# Tuning a minibinder against phosphopantetheine adenylyltransferase

The target is phosphopantetheine adenylyltransferase from Williamsoniiplasma, possibly one domain of it: MLEKQKIMFAGSFDPMHQGHLALIHRALKFFDQVVIVVTNNPEKTDQTDVDIRVQQIQTLIQNNPNIEIMINQNQLTIDFAQMHNLKFLLRGVRNIEDFSFEVEMAQANKILNPNIETIILISDAEDAKISSRFIQQIDKIRKK

The starting binder has 75 residues: SNPIFASEQLTAEDAARLVRLIQEAVANSPKEDLVVDIAVLIRGNGEIVLEVIDEEEDHELLREIIEKAKEELNQ

Modelled complex:
Amino acid sequence: MLEKQKIMFAGSFDPMHQGHLALIHRALKFFDQVVIVVTNNPEKTDQTDVDIRVQQIQTLIQNNPNIEIMINQNQLTIDFAQMHNLKFLLRGVRNIEDFSFEVEMAQANKILNPNIETIILISDAEDAKISSRFIQQIDKIRKK
Amino acid sequence: SNPIFASEQLTAEDAARLVRLIQEAVANSPKEDLVVDIAVLIRGNGEIVLEVIDEEEDHELLREIIEKAKEELNQ
């Protein structure tokens, strides 16, 4: 049973694209609000200025009152979520092999942070190119 | 729209099988353009809960698909 609450969708979004938007809008079928958390990775030397990324996202979401934007300057995503009392983490997967991996990662992370619950949305095959890139970004976040 | 869900204490393996069975049944449905969204919640205590949302206004076909998938899971 998914109560209507906030869910966090974290990423670099450099830039946000239609695959990200599709996942956000699907999450809004289950949650009242999506919190987009733009992550600033200090180890990346060629990333776009975070303020520019936020502006691009704002243009894409067009004042939707159900979508918020936050900036995570230097914290692990799970620590950021705990600090801001965000209990739900959004993941999207395109195929069943990656689903099993995501479930294992979510179960392992409950040992480290039991207050965070992971929501995995299973996508139809809308765009295989975007799907592969998105899965790789999720894997990088979970490995930290 | 309200979710139509199948909520069970699932193992990771059973959740993956259930997702696959539902997706296959939807793909093989005689109704063209049937679209479903499947969400899997991994709770902090390790429980796995599956929820399904149908974008259609008539949920009877989807409920039938879910029930058949649950029966096949238990075979």
């Amino acid at each position: 049973m998914l109560e209507k609450q906030k869910i966090m969708f974290a990423g670099s979004f450099d830039p946000m694209h239609q695959g990200h938007l599709a996942l956000i809008h699907r999450a809004l079928k289950f949650f009242d609000q999506v919190v987009i958390v733009v992550t600033n990775n200090p180890e990346k030397t060629d990333q776009t200025d975070v303020d520019i990324r936020v502006q691009q996202i704002q243009t894409l979401i067009q004042n939707n009152p159900n979508i918020e934007i936050m900036i995570n300057q230097n914290q692990l995503t799970i620590d950021f979520a705990q600090m801001h009392n965000l209990k739900f983490l959004l993941r999207g997967v395109r195929n069943i092999e990656d689903f099993s991996f995501e479930v294992e990662m979510a179960q392992a992370n409950k040992i480290l942070n039991p207050n965070i619950e992971t929501i995995i949305l299973i996508s139809d095959a809308e765009d295989a190119k975007i799907s592969s890139r998105f899965i790789q970004q999720i894997d990088k976040i979970r490995k930290k | 729209s309200n979710p139509i869900f199948a909520s069970e204490q699932l193992t990771a393996e059973d959740a993956a099988r259930l997702v696959r069975l539902i997706q296959e049944a939807v793909a093989n449905s005689p109704k063209e353009d049937l679209v479903v969204d499947i969400a899997v919640l991994i709770r902090g205590n390790g429980e796995i809960v599956l929820e399904v949302i149908d974008e259609e206004e008539d949920h009877e076909l989807l409920r039938e698909i879910i029930e058949k998938a649950k029966e096949e899971l238990n075979q």

The site centres on a target strand running from E117 to I122, flanked by helices that present R26, K29 and F30 on one side and I96, F99, V103 and A106 on the other. The binder's first strand pairs with that target strand through backbone hydrogen bonds, while its first helix rests on target I96, F99 and V103.

Nothing here has been measured: all structures and effects on binding are a model's predictions. Each trial mutates the template, meaning the best design so far, and is compared with it.

## D37E and I42N

What happens when D37E and I42N alter the binder's first strand? Predicted affinity decreases sharply, and no reliable pose emerges. In the template, binder D37 forms salt bridges with target R26 and K29, and I42 lies against target A106 and I120. A polar asparagine plausibly suits that hydrophobic surface poorly, though the pair does not isolate it. The template stays.

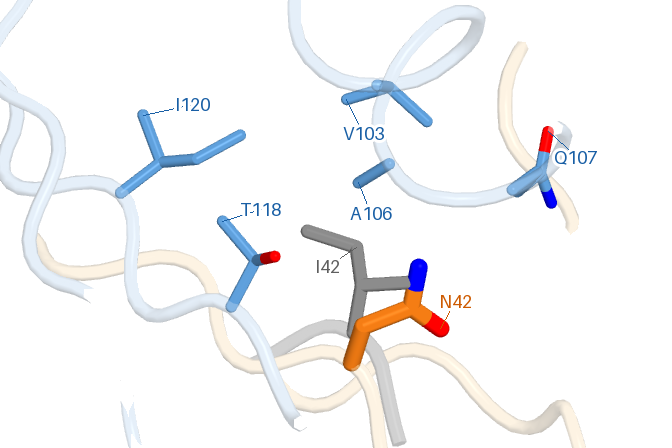
I42N, overlaid on the template's pose near target V103, A106 and I120, with the old side chain gray, the new one orange and target residues blue. Here and below, any dashes link polar atoms that lie close in one sampled model; only those that persist from model to model count as bonds in the text.

## D37E and R43N

What if D37E comes with R43N, on the same strand? The pair is predicted to be harmless, but brings no gain and is not kept. Binder E37 retains the salt bridge to target R26 and touches K29 without bridging to it. N43 only grazes target E117, against which the arginine rested. Since D37E is tolerated here, I42N becomes the likelier cause of the previous loss.

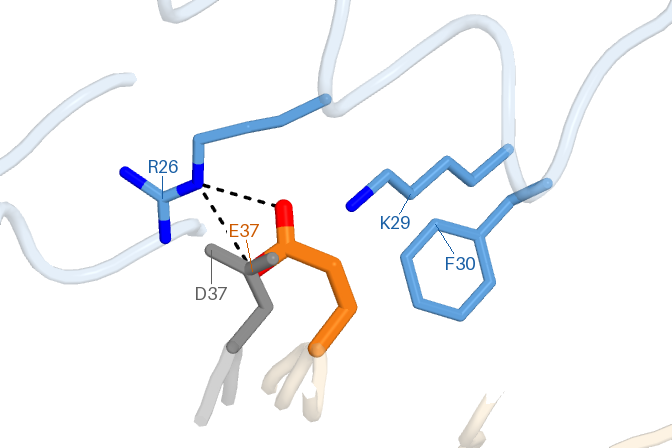
D37E beside target R26, K29 and F30.

## I38R and E55Q

How does the binder fare with I38R in the first strand and E55Q in a loop? It is predicted to bind far worse, with no dependable pose, and is discarded. Binder I38 pairs its backbone with target I122, and E55 forms a salt bridge with target K29. A long, charged arginine might unsettle the strand, while glutamine gives up the charge attraction.

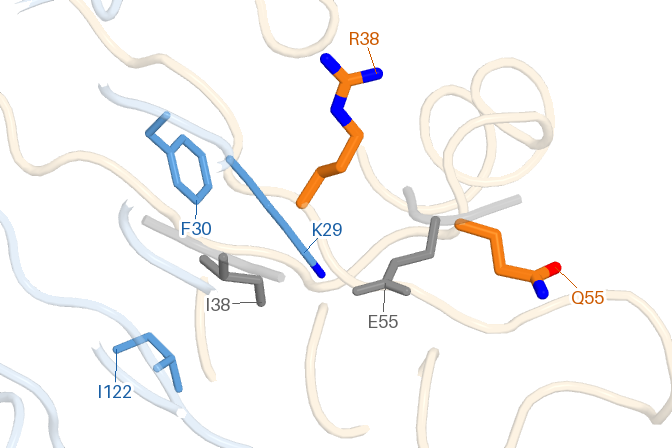
I38R and E55Q, overlaid on the template's pose near target K29, F30 and I122.

## A15I, R43N and E51D

And A15I in the first helix, with R43N and E51D in the strands? These are predicted to impair binding, leaving the pose uncertain and the template unchanged. Binder A15 sits against target F99, where isoleucine may be too bulky, and shortening E51 could cost its contact with target L2. R43N was tolerated earlier, so it is the weaker suspect.

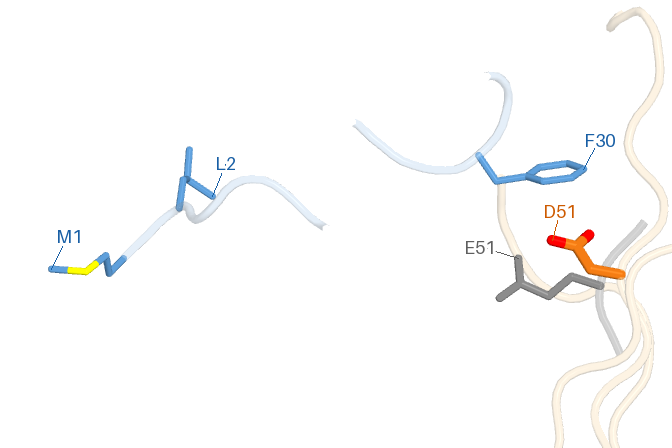
E51D near target M1, L2 and F30.

## R20V, N45W and I48T

What comes of R20V in the first helix, N45W in a loop and I48T in the second strand? The variant is predicted to bind much worse and is dropped. Binder R20 rests on target I96, whereas N45 and I48 only brush target K110 and V103, respectively. Without a trustworthy pose, these modest contacts cannot explain the loss.

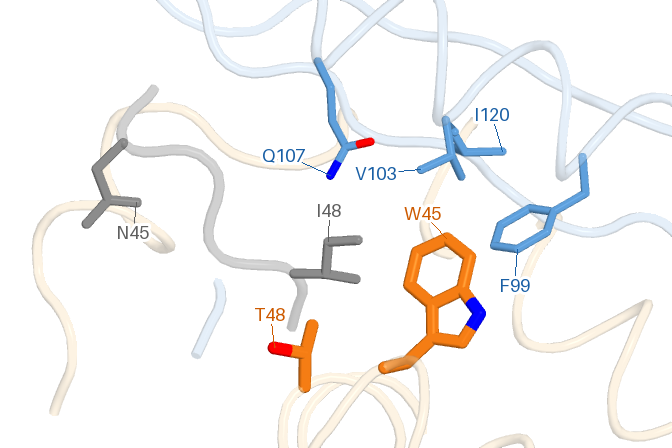
N45W and I48T, overlaid on the template's pose near target F99, V103 and Q107.

## L41H, G44Q and E51Q

What about L41H in the first strand, G44Q in the following loop and E51Q in the second strand? Predicted affinity increases greatly, and this variant becomes the template. Binder H41 gives up leucine's contact with target F88, but stays on I119 and adds a hydrogen bond to E117. Q44 reaches the backbone of target N115 with a hydrogen bond, where glycine had no side chain to offer. Q51 shifts from target L2 to F30. The new polar contacts plausibly secure this end of the paired strands, though the credit belongs to the set.

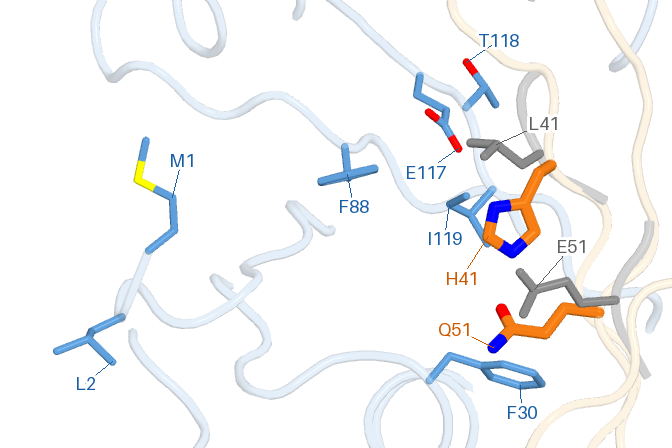
L41H and E51Q near target L2, F30, F88, E117 and I119.

## I42P and G46K

How do I42P and G46K, one in each strand, compare with this template? They are predicted to be very harmful, yield no reliable pose and are left behind. Binder I42 contacts target V103, A106 and I120 and pairs its backbone with T118. Proline lacks the amide hydrogen used in strand pairing, a likely problem here. Lysine at 46 may also put positive charge near target K110.

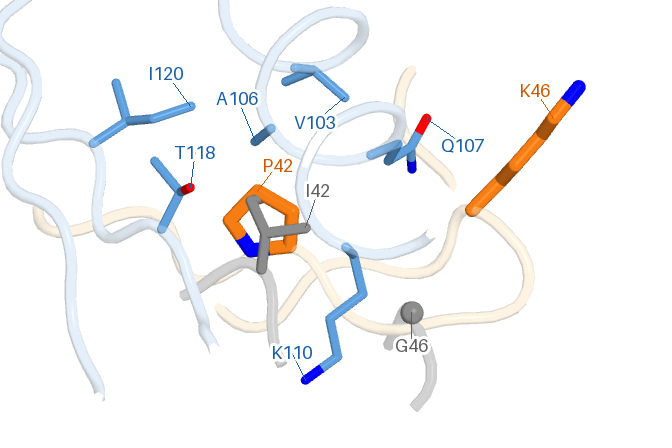
I42P and G46K near target V103, A106, Q107, K110 and T118.

## D37N and A39S

What do D37N and A39S do to the first strand's hold? Predicted affinity decreases steeply, with the pose unresolved, so neither is kept. Asparagine cannot form the salt bridges that binder D37 makes with target R26 and K29. Serine puts a hydroxyl where A39 meets the hydrophobic ring of target F30. Either could matter.

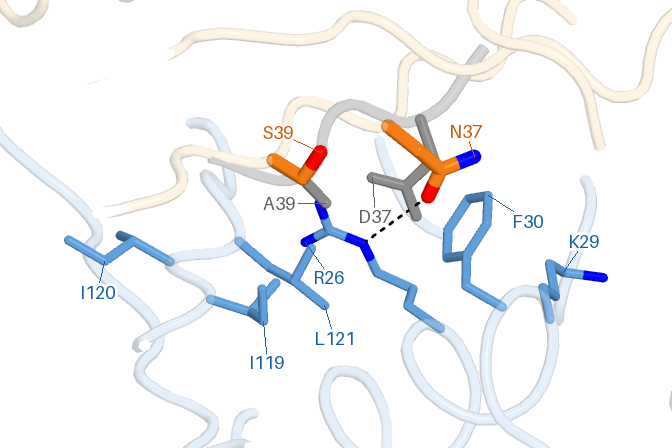
D37N and A39S near target R26, K29, F30 and L121.

## R20A and A39S

What if A39S is paired with the helix mutation R20A? This variant is also predicted to bind far worse, lacks a credible pose and is dropped. Binder R20 makes only glancing contact with target I96 in this template. Suspicion therefore falls on the recurring serine beside target F30, although it is never tested alone.

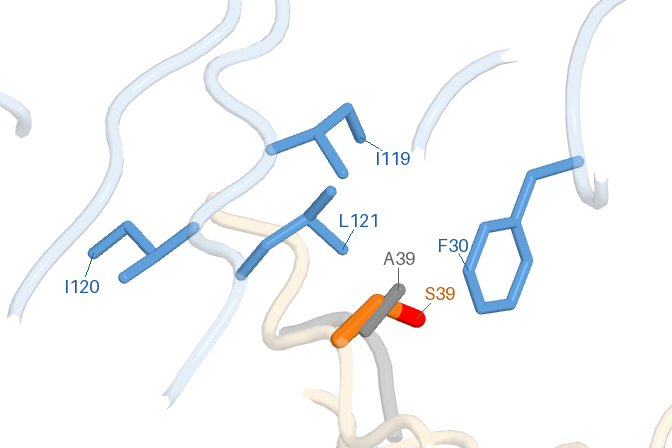
A39S near target F30, I119 and L121.

## I48V and E55Q

What follows from I48V in the second strand and E55Q in the loop beyond? The pair is predicted to impair binding, and the template stands. Binder V48 loses isoleucine's faint touch on target V103. Q55 still reaches target K29, but a hydrogen bond replaces the salt bridge, plausibly a weaker attraction.

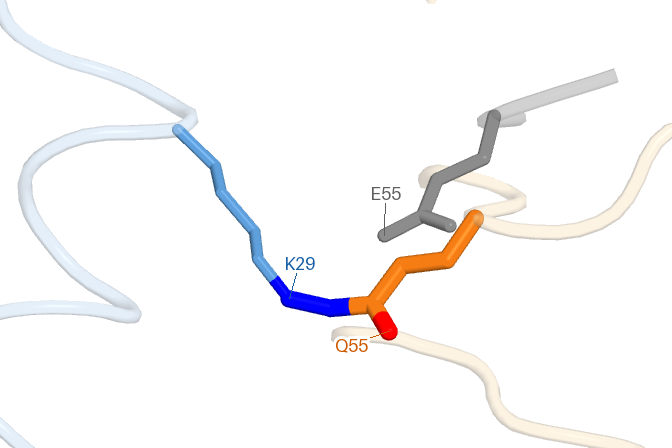
E55Q beside target K29.

## I42T and E55Q

And E55Q together with I42T in the first strand? Predicted affinity decreases by a wide margin, so the variant is set aside. Binder T42 keeps the backbone pairing with target T118 and adds a hydrogen bond to that backbone, but loses contact with V103 and I120. Q55 has no lasting contact. The extra hydrogen bond apparently cannot make up for the lost hydrophobic packing and salt bridge.

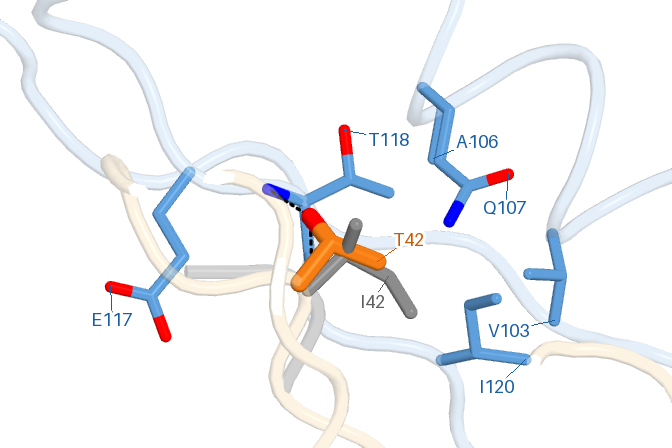
I42T among target V103, A106, T118 and I120.

## Q51E and I53V

How does the second strand take Q51E and I53V? Predicted affinity is essentially unchanged, and the template remains. Both binder residues still lie on target F30, though the shorter V53 no longer reaches K29. Restoring glutamate at no evident cost suggests that the earlier gain owed more to L41H, G44Q or both than to E51Q.

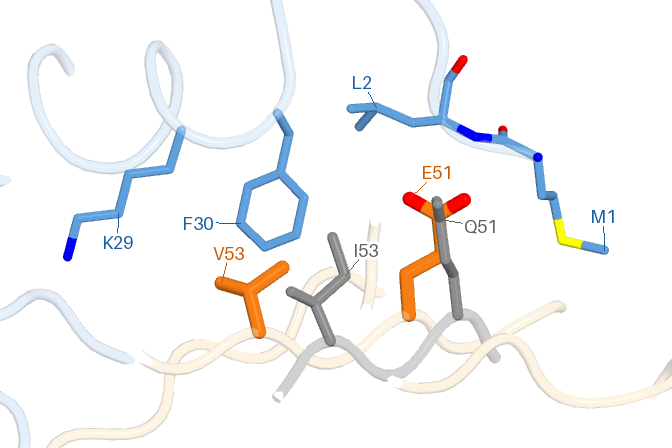
Q51E and I53V near target L2, K29 and F30.

## I48L and I53L

What about two leucines in that strand, I48L and I53L? The binder is predicted to bind worse, and both are discarded. Binder L48 still skims target V103 and L53 still meets K29 and F30, so the contacts offer no explanation. One possibility is that leucine, lacking isoleucine's branch next to the backbone, supports the strand less well.

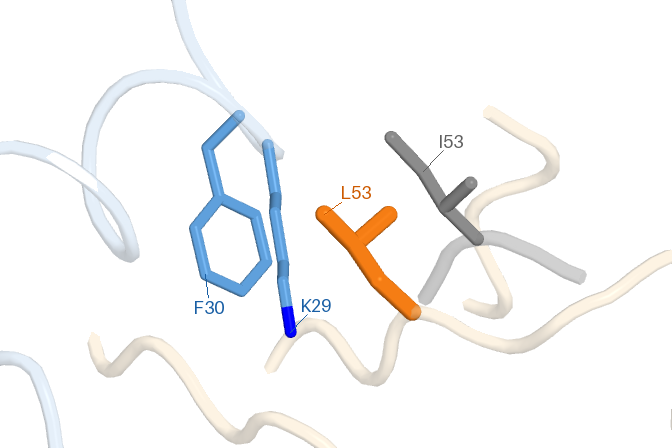
I53L beside target K29 and F30.

## Q23R and V26A

What do Q23R and V26A bring to the first helix? They are predicted to improve binding, and both enter the template. Binder Q23 scarcely reached target I122 and D124, whereas the longer arginine hydrogen-bonds to the I122 backbone and rests against D124. This seems to outweigh its nearness to the positive target R26. Binder position 26 has no stable target contact before or after, though an indirect contribution is possible.

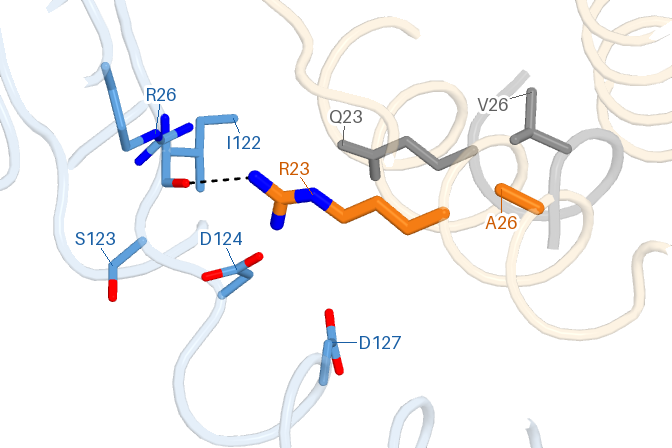
Q23R and V26A near target R26, I122, S123 and D124.

## R20E and I65V

How does the design respond to R20E in the first helix and I65V in the second? The pair is predicted to be helpful and is carried forward. The contacts do not show why: binder position 20 only brushes target I96 with either side chain, and position 65 has no persistent target contact. Evidently arginine is not required at 20, which strengthens the earlier case against A39S.

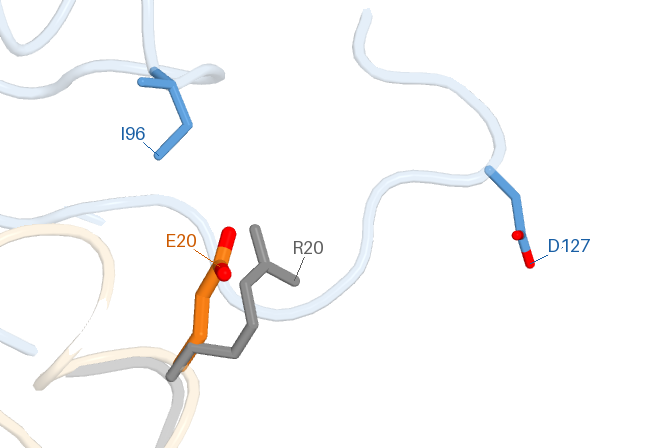
R20E near target I96 and D127.

## R23L and I42Y

What results from R23L in the first helix and I42Y in the first strand? Predicted affinity decreases greatly, and the template is retained. Binder L23 loses what arginine provides in this template: hydrogen bonds to the backbone of target I122 and S123, and a salt bridge to D124. Y42 keeps target V103 and A106, but leaves I120 and extends to Q107 and K110. Binder H41 and R43 also lose their polar bonds to target E117, hinting that the large ring shifts the strand.

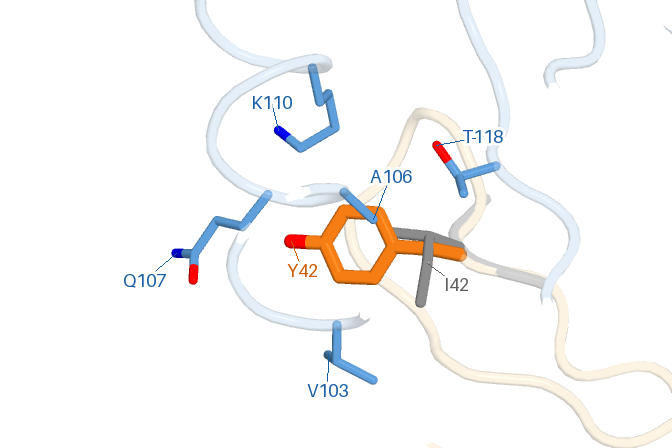
I42Y, with the old binder overlaid on the new pose, near target V103, A106, Q107 and K110.

## E13K, V52S and I53V

And E13K in the first helix, with V52S and I53V in the second strand? The set is predicted to be strongly harmful and is not adopted. Binder K13 and S52 gain only faint contacts, with target S100 and F30 respectively, while V53 stays on K29 and F30. Elsewhere, binder R23 loses its hydrogen bond to target S123, and V40 its side-chain contact with I120. Since I53V was tolerated before, the other mutations are likelier causes; serine may weaken the binder's own fold.

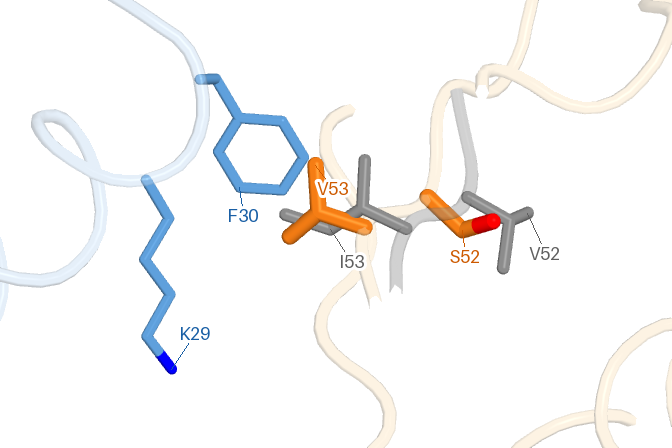
V52S and I53V near target K29 and F30.

## What this target wants from a binder

The best design carries R20E, Q23R, V26A, L41H, G44Q, E51Q and I65V: SNPIFASEQLTAEDAARLVELIREAAANSPKEDLVVDIAVHIRQNGEIVLQVIDEEEDHELLREVIEKAKEELNQ

It is predicted to bind far better than the starting binder, and its modelled interface is confident.

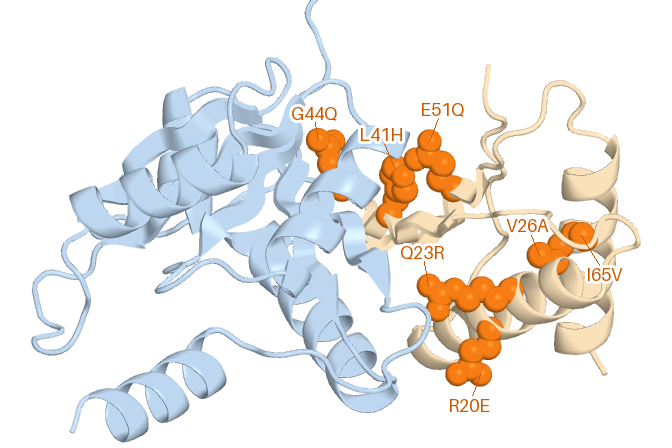
The final complex, with the target pale blue, the binder pale orange and side chains that differ from the start as orange spheres.

The predictions favor a binder strand paired with target T118 and I120, with hydrophobic side chains alongside. Binder V40 covers target F99 and I120, and I42 fits among V103, A106 and I120. Alanines at binder 12, 15 and 16 lie against the target helix bearing F99, while A39 and a branched residue at 53 meet target F30.

Around this core, they favor polar side chains with specific partners: an acid at binder 37 for target R26 and K29, histidine at 41 for E117, glutamine at 44 for the N115 backbone, and arginine at 23 for D124 and the nearby backbone. Binder positions 43 and 51 appear more forgiving.

Although the mutations always come in combinations, the predictions argue against polar, proline or bulky aromatic replacements at binder 42, serine at 39, and removing the charge at 23, 37 or 55.